Student: The target is the copper chaperone PCu(A)C from Xanthomonadaceae, and the binder is a 71-residue minibinder.

The target sequence: MKMHATLLVATTLALASCQQASPPGGHAEATAPSAAPHAEVAPSAPDRPVVQASQAWSRATPPGAVVGGGYLTLRNGADVPDRLVAVESAASARVEIHEMHMEGEVMKMRRLDDGLALPARGTVQLQPSGMHLMFIEPHAPFVVGKPIEATLVFQNAQRVNVQFDVQPMGADAPGNVASPHSMH

The starting binder: DLEIEIKFISGDLARVEMRDSDGNTKTFEFENIDVKSYKIVVYKILEQEGLDPEDFEIERDGNKFRLRRIR

Co-folded model of the target and the binder:
């Protein structure tokens, strides 16, 4: 049997800096040999999707919650910019794209009606304290063990189906679930 | 206990202040939101602050919401 794990190694390793190509947990898995020049081991271009979604997750919600969050990483593999323009899901009445940032001492939050820009060859991380998805009026609570399905709609790229892995309330990221009940 | 006060500033902008029992305050601004959805605003703030709505009894008085901890 094999372990297959090997894989993707080099492809994403933009490397070198911990800019985050690397996993945080110190899995550094050394799979990220960083500084090494990658003799191009990866084959040329496999079939798309052009925008790749990874690490999709959400938080469990209490009964009666009127919002749920959605977080993930989007990588635009194209040499031209794109935009996430909509998210469709049967899990809620609608899904909105939101942004949050500090301005002075005020936390500003707004809905992005024009969608979320994805720079050419860029990666955008959606997370609780930044850009994120809002599932408005979920039809049922989000519970650990029941993924939330959604379809990402882009201006140029083909649609991408994702499953958001529901983590315990209070989680910060799936890769960051070193403490499951963390919030306790 | 917390108090959340929502002030409608203009058609698409709401300013929200949250005060705890020690007098500390945090200010939020929600742009491009449906102000008729007070629950969305309140629940979003609770989620941002890592607070579980079920730990509170929420009482509304107009544009103010008093959240009394019940567990």
């Amino acid at each position: 049997m094999k372990m297959h794990a090997t894989l993707l190694v080099a492809t994403t390793l933009a490397l070198a800096s911990c800019q985050q190509a690397s996993p945080p947990g110190g899995h550094a898995e050394a799979t990220a040999p960083s500084a090494a020049p990658h003799a191009e081991v990866a084959p040329s271009a496999p079939d798309r999707p052009v925008v790749q979604a990874s690490q999709a997750w959400s938080r469990a919600t209490p009964p009666g919650a009127v919002v749920g969050g959605g977080y993930l990483t989007l990588r635009n593999g194209a040499d031209v910019p794109d935009r996430l323009v909509a998210v469709e899901s049967a899990a809620s009445a609608r899904v909105e794209i939101h942004e949050m940032h500090m301005e002075g001492e005020v936390m500003k939050m707004r809905r992005l009606d024009d969608g979320l820009a994805l720079p050419a060859r860029g990666t955008v991380q959606l997370q609780p304290s930044g850009m994120h998805l809002m599932f408005i009026e979920p039809h049922a609570p989000f519970v650990v063990g029941k993924p939330i399905e959604a379809t990402l709609v882009f201006q140029n790229a083909q649609r991408v189906n994702v499953q958001f892995d529901v983590q315990p309330m209070g989680a910060d990221a799936p890769g960051n679930v070193a403490s499951p009940h963390s919030m306790h | 206990d917390l108090e959340i006060e929502i002030k409608f500033i203009s058609g698409d902008l709401a300013r929200v202040e949250m005060r705890d029992s020690d007098g500390n305050t945090k200010t939020f601004e929600f742009e491009n939101i449906d102000v008729k959805s007070y629950k969305i605003v309140v629940y979003k703030i609770l989620e941002q602050e890592g607070l579980d709505p079920e730990d509170f009894e929420i009482e509304r008085d107009g544009n103010k919401f008093r959240l009394r901890r019940i567990r």

What is the site like?

Tutor: It is a methionine-rich sheet flanked by loops. The binder's third strand pairs with the target strand running from Met107 to Arg111, and its helix lies across the neighbouring surface. Residues we name from Arg59 upward are the target's; lower numbers are the binder's. All structures and effects here are computed, not measured.

Student: Phe28, on the pairing strand, touches Met107 and Met109, while loop residue Gly50 has no steady contact. Should I expect tryptophan in place of Phe28, with asparagine in place of Gly50, to boost binding?

Tutor: Yes, a boost is predicted, and this variant becomes the incumbent, the design to beat. Trp28 lies against Met100 and Met107, and Asn50 reaches Pro180. A broad ring plausibly suits methionines, but either change could be responsible.

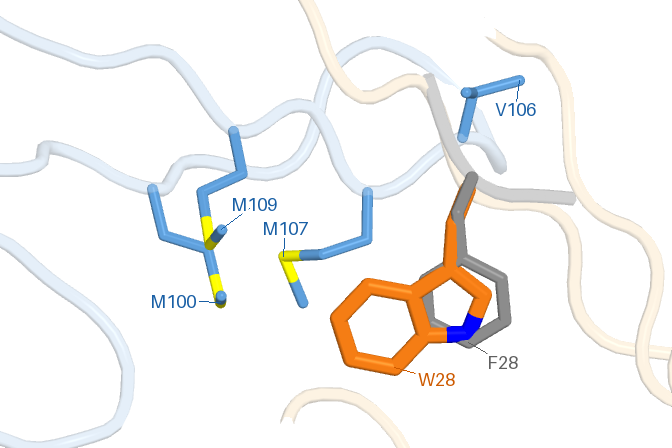
Tryptophan in place of Phe28 near Met100, Met107 and Met109, with the old side chain gray, the new one orange and target residues blue. In every panel, a dashed line is a polar contact in that particular model; some don't hold up in repeat predictions, and the text doesn't count them.

Student: Lys44, on the helix, touches Met109 and Met134 and hydrogen-bonds to His132. Before I order methionine in place of Lys44, does it hurt binding?

Tutor: No, it is predicted to help greatly, and it is carried forward. Met44 keeps both methionine contacts and adds His98. Binder Ile33 also settles against Met109, Arg110 and Arg111, though Ile40 leaves Val67. A flexible, nonpolar chain probably spares the cost of burying a charge.

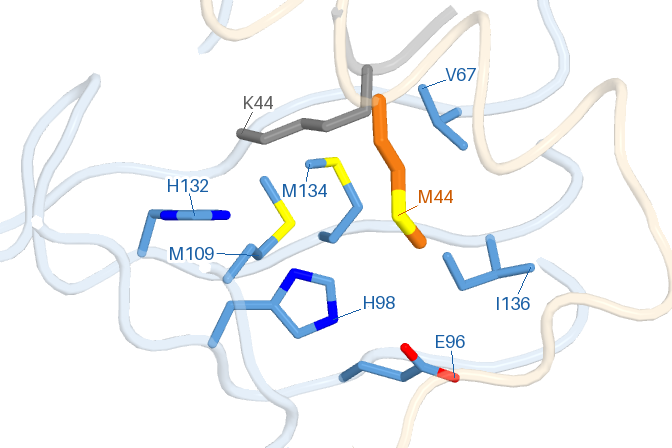
Methionine in place of Lys44 among His98, Met109, His132 and Met134.

Student: Strand residue Glu31 pairs with Met109 and Arg111, helix residue Lys39 touches Val66, and loop residue Glu54 touches Pro62. Does lysine in place of Glu31, with arginine for Lys39 and glutamine for Glu54, raise, lower or preserve binding?

Tutor: It preserves predicted binding, so the incumbent stays. Those contacts survive, and Arg39 adds a hydrogen bond to Gly64's backbone. The strand pairing uses backbone atoms, which may explain why it tolerates the reversed charge.

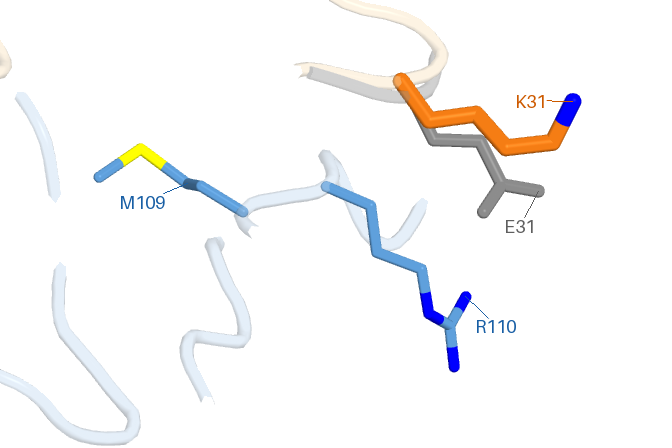
Lysine in place of Glu31 beside Met109 and Arg110.

Student: Asn50 now touches Arg59 and hydrogen-bonds to Gly170's backbone. Could you tell me whether tyrosine in place of Asn50, with glutamine for both Lys39 by Val66 and Met44 among the methionines, improves affinity?

Tutor: No, predicted affinity drops sharply. Gln39 only grazes Val66, Gln44 trades His98 for a hydrogen bond to His132, and Tyr50 leaves Gly170 for Pro128 and Asp172. A polar group among the methionines may be costly, but the blame cannot be divided.

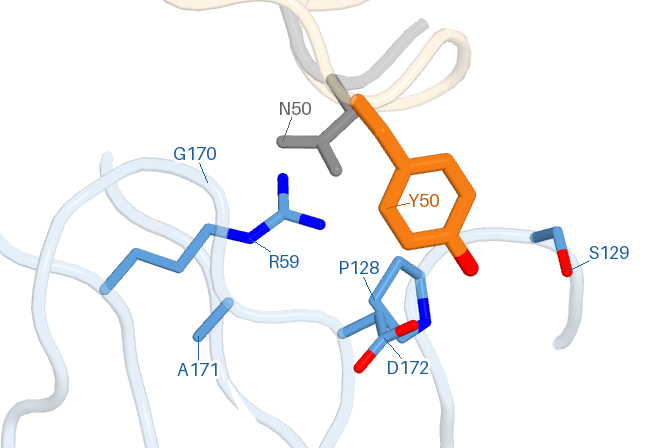
Tyrosine in place of Asn50 near Arg59, Pro128, Gly170 and Asp172.

Student: Strand residue Phe30 rests on Met109. Does methionine in place of Phe30, again with tyrosine for the Gly170-bonded Asn50, damage the interface?

Tutor: Yes, binding likely suffers. Met30 still touches Met109, while Tyr50 again gives up Gly170. That lost hydrogen bond is a suspect shared with the previous variant.

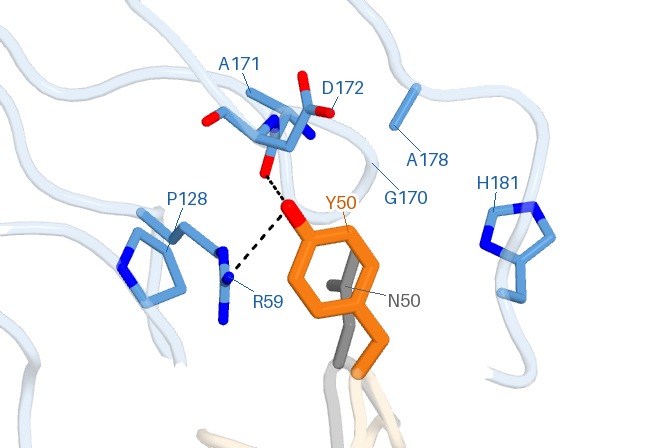
Tyrosine in place of Asn50 beside Arg59, Gly170, Ala171 and Asp172.

Student: Glu29, on the pairing strand, touches Val106 and forms a salt bridge with Lys108. Leu13, on the second strand, and Glu49, on the helix, have no steady contacts. Should I expect a boost from tyrosine in place of Glu29, glutamate for Leu13 and methionine for Glu49?

Tutor: Yes, a boost is likely, and all three enter the incumbent. Tyr29 keeps the backbone pairing and lies against Lys108, perhaps profiting from lysine's hydrocarbon stem. Glu13 and Met49 make no lasting target contact, though they could contribute indirectly.

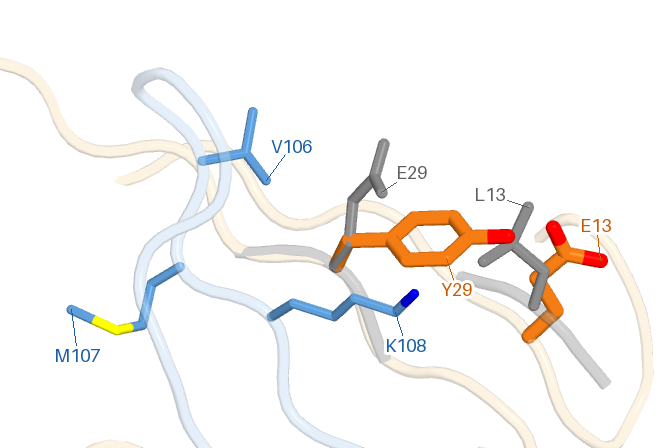
Tyrosine in place of Glu29 and glutamate in place of Leu13, with Val106, Met107 and Lys108.

Student: Glu31 now has a salt bridge with Lys108. Glu47, on the helix, has one with Arg59 and hydrogen-bonds to Tyr71. Before I order threonine in place of Glu31 with glutamine for Glu47, does that hurt?

Tutor: Yes, predicted binding suffers. Both salt bridges vanish, as does the backbone pairing with Arg111, although Gln47 still bonds to Tyr71. These basic target residues seem to favor acidic partners.

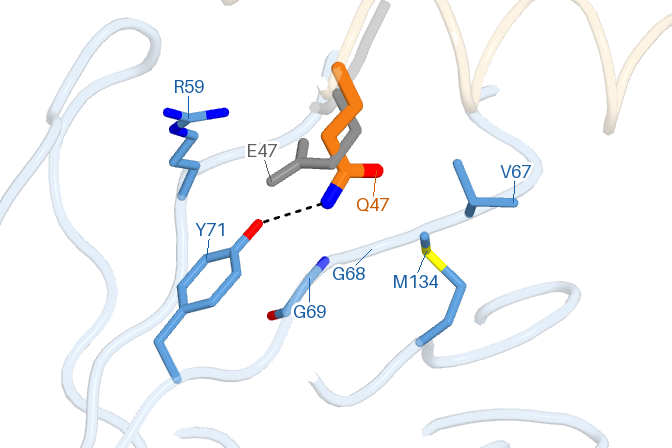
Glutamine in place of Glu47 near Arg59, Gly68, Tyr71 and Met134.

Student: Glu54 touches Pro62 from the loop after the helix. Does proline in place of Glu54 raise, lower or preserve binding?

Tutor: It lowers it in the prediction. Pro54 has no steady contact, and binder Asp52 and Ile40 lose Met169 and Val66 respectively. Proline's constrained backbone may reshape the loop.

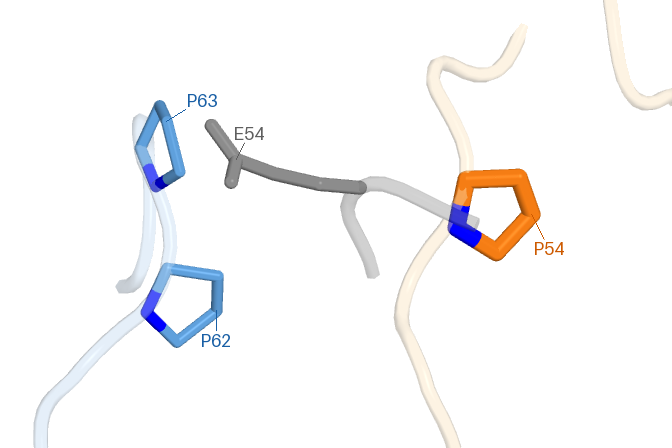
Proline in place of Glu54 near Pro62 and Pro63.

Student: Loop residue Asn32 hydrogen-bonds to Arg111 and Asp113. On the helix, Ile40 touches Val66 and Glu137, and Tyr43 touches Ala65 and Val66. Would aspartate in place of Asn32, tryptophan for Ile40 and phenylalanine for Tyr43 improve affinity?

Tutor: No, computed affinity drops. Phe43 keeps its contacts and Trp40 adds Ile136, but Asp32 loses hydrogen bonds and puts a negative charge beside Asp113. That repulsion is a plausible cause.

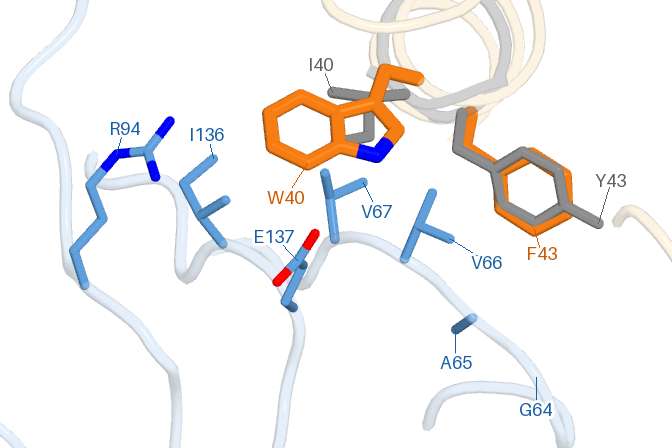
Tryptophan in place of Ile40 and phenylalanine in place of Tyr43, near Ala65, Val66, Ile136 and Glu137.

Student: Trp28 and Met44 rest on methionines, and Glu47 links Arg59 and Tyr71. Does phenylalanine in place of Trp28, with tyrosine for Met44 and aspartate for Glu47, damage the interface?

Tutor: Yes, binding likely suffers. Phe28 trades Met100 for Met109, and the shorter Asp47 holds Arg59 but misses Tyr71. Tyr44 hydrogen-bonds to His98 and His132, yet may be too bulky or polar there.

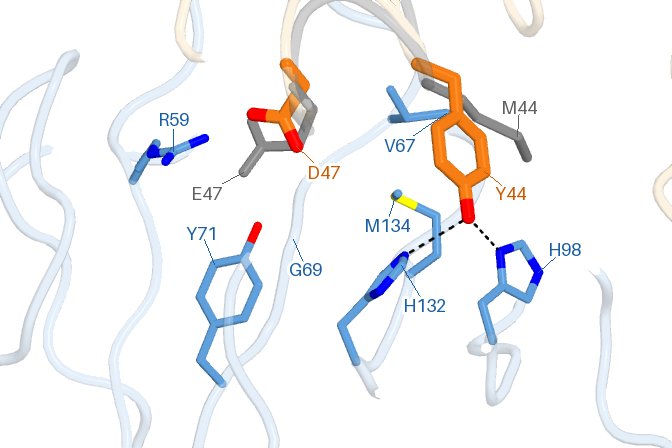
Tyrosine in place of Met44 and aspartate in place of Glu47, with Arg59, Tyr71, His98 and His132.

Student: Take those two helix positions again, by Met109 and Arg59. Should I expect glutamate in place of Met44, with aspartate for Glu47, to boost binding?

Tutor: No, expect a decline. Asp47 keeps both Arg59 and Tyr71 this time, and Glu44 bonds to both histidines. Those bonds probably fail to repay burying a charge, though aspartate may also contribute.

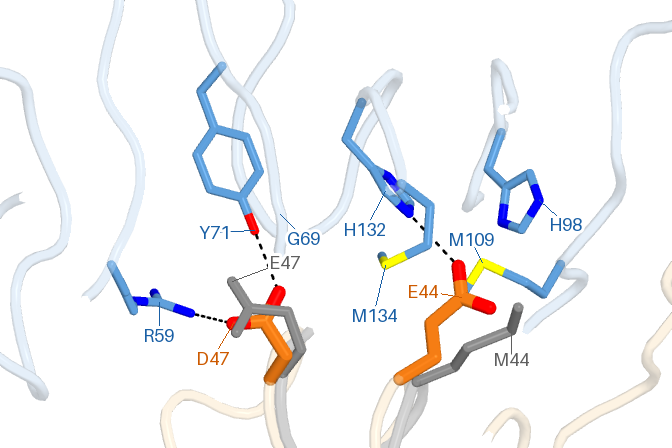
Glutamate in place of Met44 and aspartate in place of Glu47, with Arg59, Tyr71, His98 and His132.

Student: Gln48, on the helix, hydrogen-bonds to Tyr71 and Ser129 and touches Met100, Met109, His132 and Met134. Before I order valine in place of Gln48, with phenylalanine for Trp28 by Met100 and aspartate for Glu57, off the interface on the fourth strand, does that hurt?

Tutor: No, it is predicted to be essentially neutral, so the incumbent stands. Val48 retains only Met100 and Met109, Phe28 only Met107, and Asp57 stays off the target. The contacts don't explain this tolerance, but neither Trp28 nor Gln48 looks indispensable.

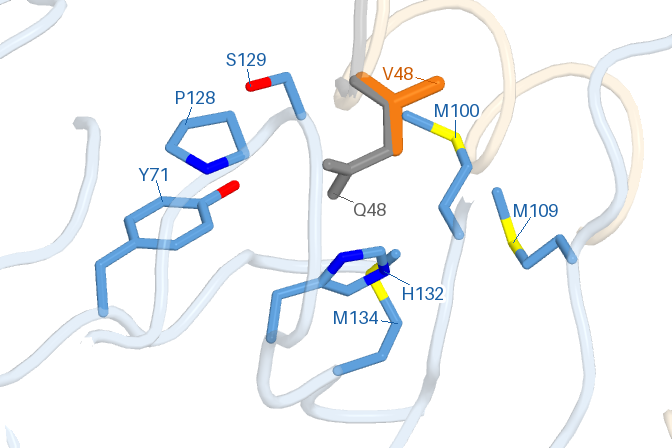
Valine in place of Gln48 near Tyr71, Met100, Met109 and Ser129.

Student: Met44 and Gln48 share Met109 and Met134. Does isoleucine in place of Met44, with histidine for Gln48, raise, lower or preserve binding?

Tutor: It lowers predicted binding. Ile44 trades His98 for Val67, and His48 bonds to Pro128's backbone and His132 instead of Tyr71 and Ser129. Branched isoleucine may fit less well than methionine, but histidine could equally be responsible.

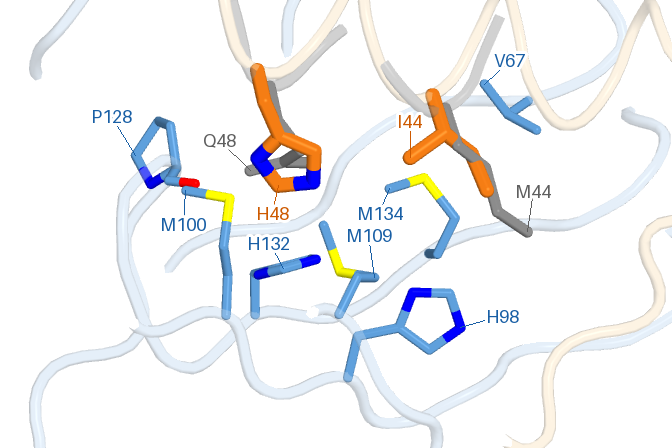
Isoleucine in place of Met44 and histidine in place of Gln48, with Val67, His98, Pro128 and His132.

Student: Glu31 touches Lys108 and Arg110, and Asn50 bonds to Arg59 and Gly170. Would lysine in place of Glu31, with aspartate for Asn50, improve affinity?

Tutor: No, modelled affinity drops, although Asp50 keeps Gly170 and forms a salt bridge with Arg59. Lys31 retains only the backbone pairing. It was tolerated earlier, before Glu31 had its salt bridge to Lys108, so the reversal may now cost more.

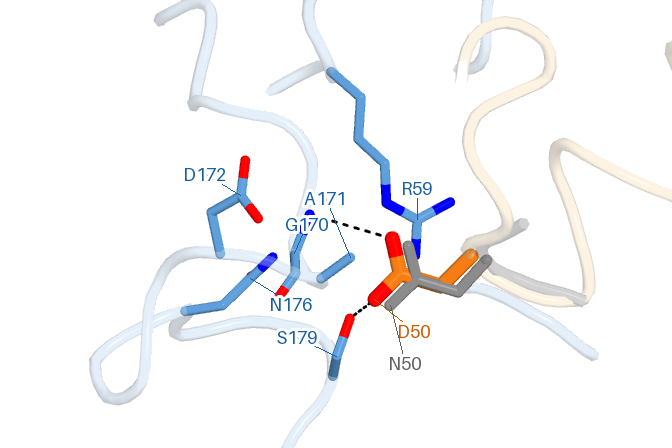
Aspartate in place of Asn50 near Arg59, Gly170 and Asp172.

Student: Tyr43 covers Ala65 and Val66, and Asn50 holds Arg59 and Gly170. Does aspartate in place of Tyr43, with histidine for Asn50, damage the interface?

Tutor: Yes, binding likely suffers. Asp43 bonds to Val66's backbone but leaves Ala65, and His50, like tyrosine, abandons Gly170 for Pro128 and Asp172. A ring seems welcome at 43 and awkward at 50, though the effects are entangled.

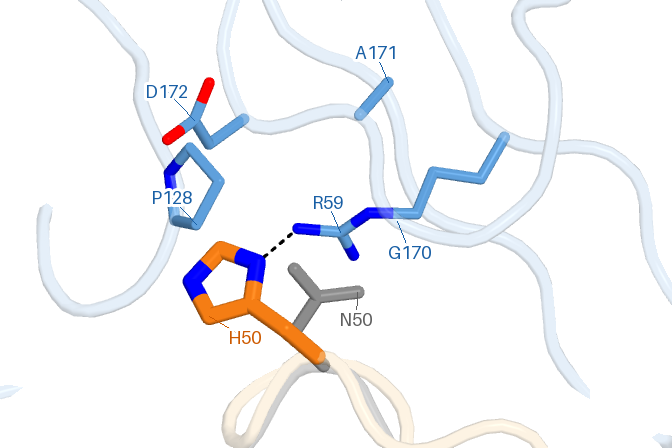
Histidine in place of Asn50 near Arg59, Pro128, Gly170 and Asp172.

Student: Loop residue Ile33 touches His98, Met109, Arg110 and Arg111. Should I expect leucine in place of Ile33 to boost binding?

Tutor: No, expect no change; the incumbent keeps isoleucine. Leu33 meets the same partners, suggesting that nonpolar bulk matters more here than branching.

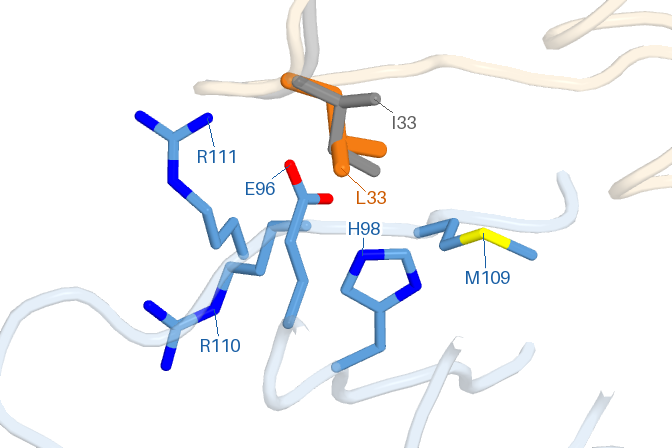
Leucine in place of Ile33 among His98, Met109, Arg110 and Arg111.

Student: Arg15, on the second strand, just brushes Val106, and Phe30 rests on Met109. Before I order methionine in place of Arg15 with alanine for Phe30, does that hurt?

Tutor: Yes, predicted binding suffers. Met15 has no steady contact. Ala30 still touches Met109, but binder Glu31 and Ile33 both let go of Arg111. Removing the ring may loosen this end of the strand.

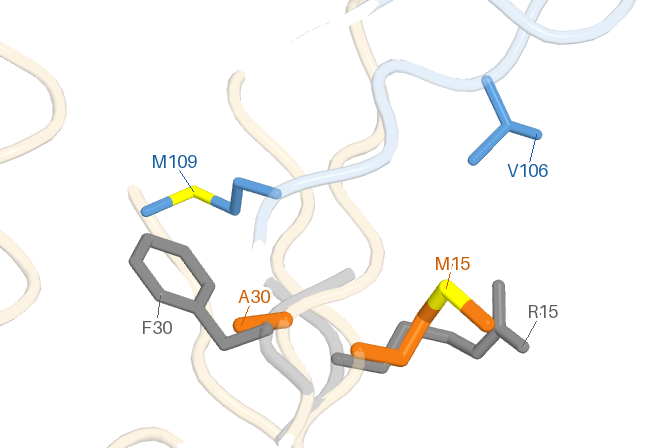
Alanine in place of Phe30 and methionine in place of Arg15, with Val106 and Met109.

Student: Ile40 touches Val66 and Glu137. Does leucine in place of Ile40 raise, lower or preserve binding?

Tutor: It preserves predicted binding, and the incumbent stays. Leu40 keeps Val66 and loses Glu137, so that contact appears to matter little.

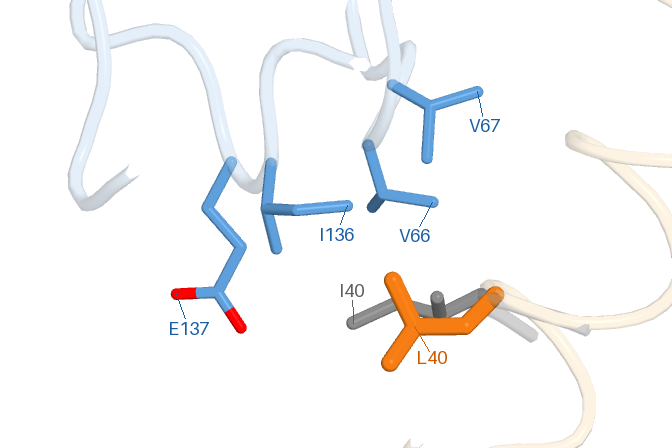
Leucine in place of Ile40 near Val66 and Glu137.

Student: Which design is best overall?

Tutor: The one carrying Glu13, Trp28, Tyr29, Met44, Met49 and Asn50. It is predicted to bind far better than the start, with a confidently modelled interface.

Its sequence: DLEIEIKFISGDEARVEMRDSDGNTKTWYFENIDVKSYKIVVYMILEQMNLDPEDFEIERDGNKFRLRRIR

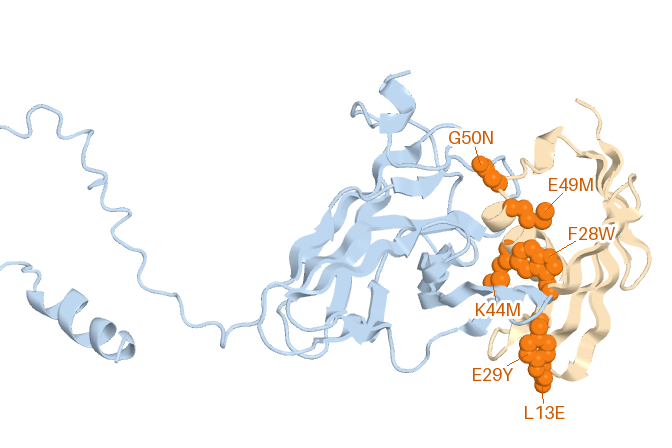
The final complex, target pale blue and binder pale orange, with side chains that differ from the start as orange spheres.

Student: So what does this target want from a binder?

Tutor: The predictions favor a strand, binder positions 27 to 31, paired with Met107 through Arg111, with aromatics at 28 to 30. The clearest preference is methionine at 44, against His98, Met109 and Met134. Isoleucine or leucine serves at 33 and 40, an aromatic suits 43, and 48 tolerates glutamine or valine. Around that core, they favor glutamate at 31 for Lys108 and at 47 for Arg59 and Tyr71, and asparagine at 32 for Arg111 and Asp113 and at 50 for Arg59 and Gly170.

They disfavor proline at 54 and charged or polar groups at 44, even ones that gain hydrogen bonds. On evidence from combined changes only, they also argue against an acid at 32 or 43, a ring at 50, and shrinking Phe30 or Glu47.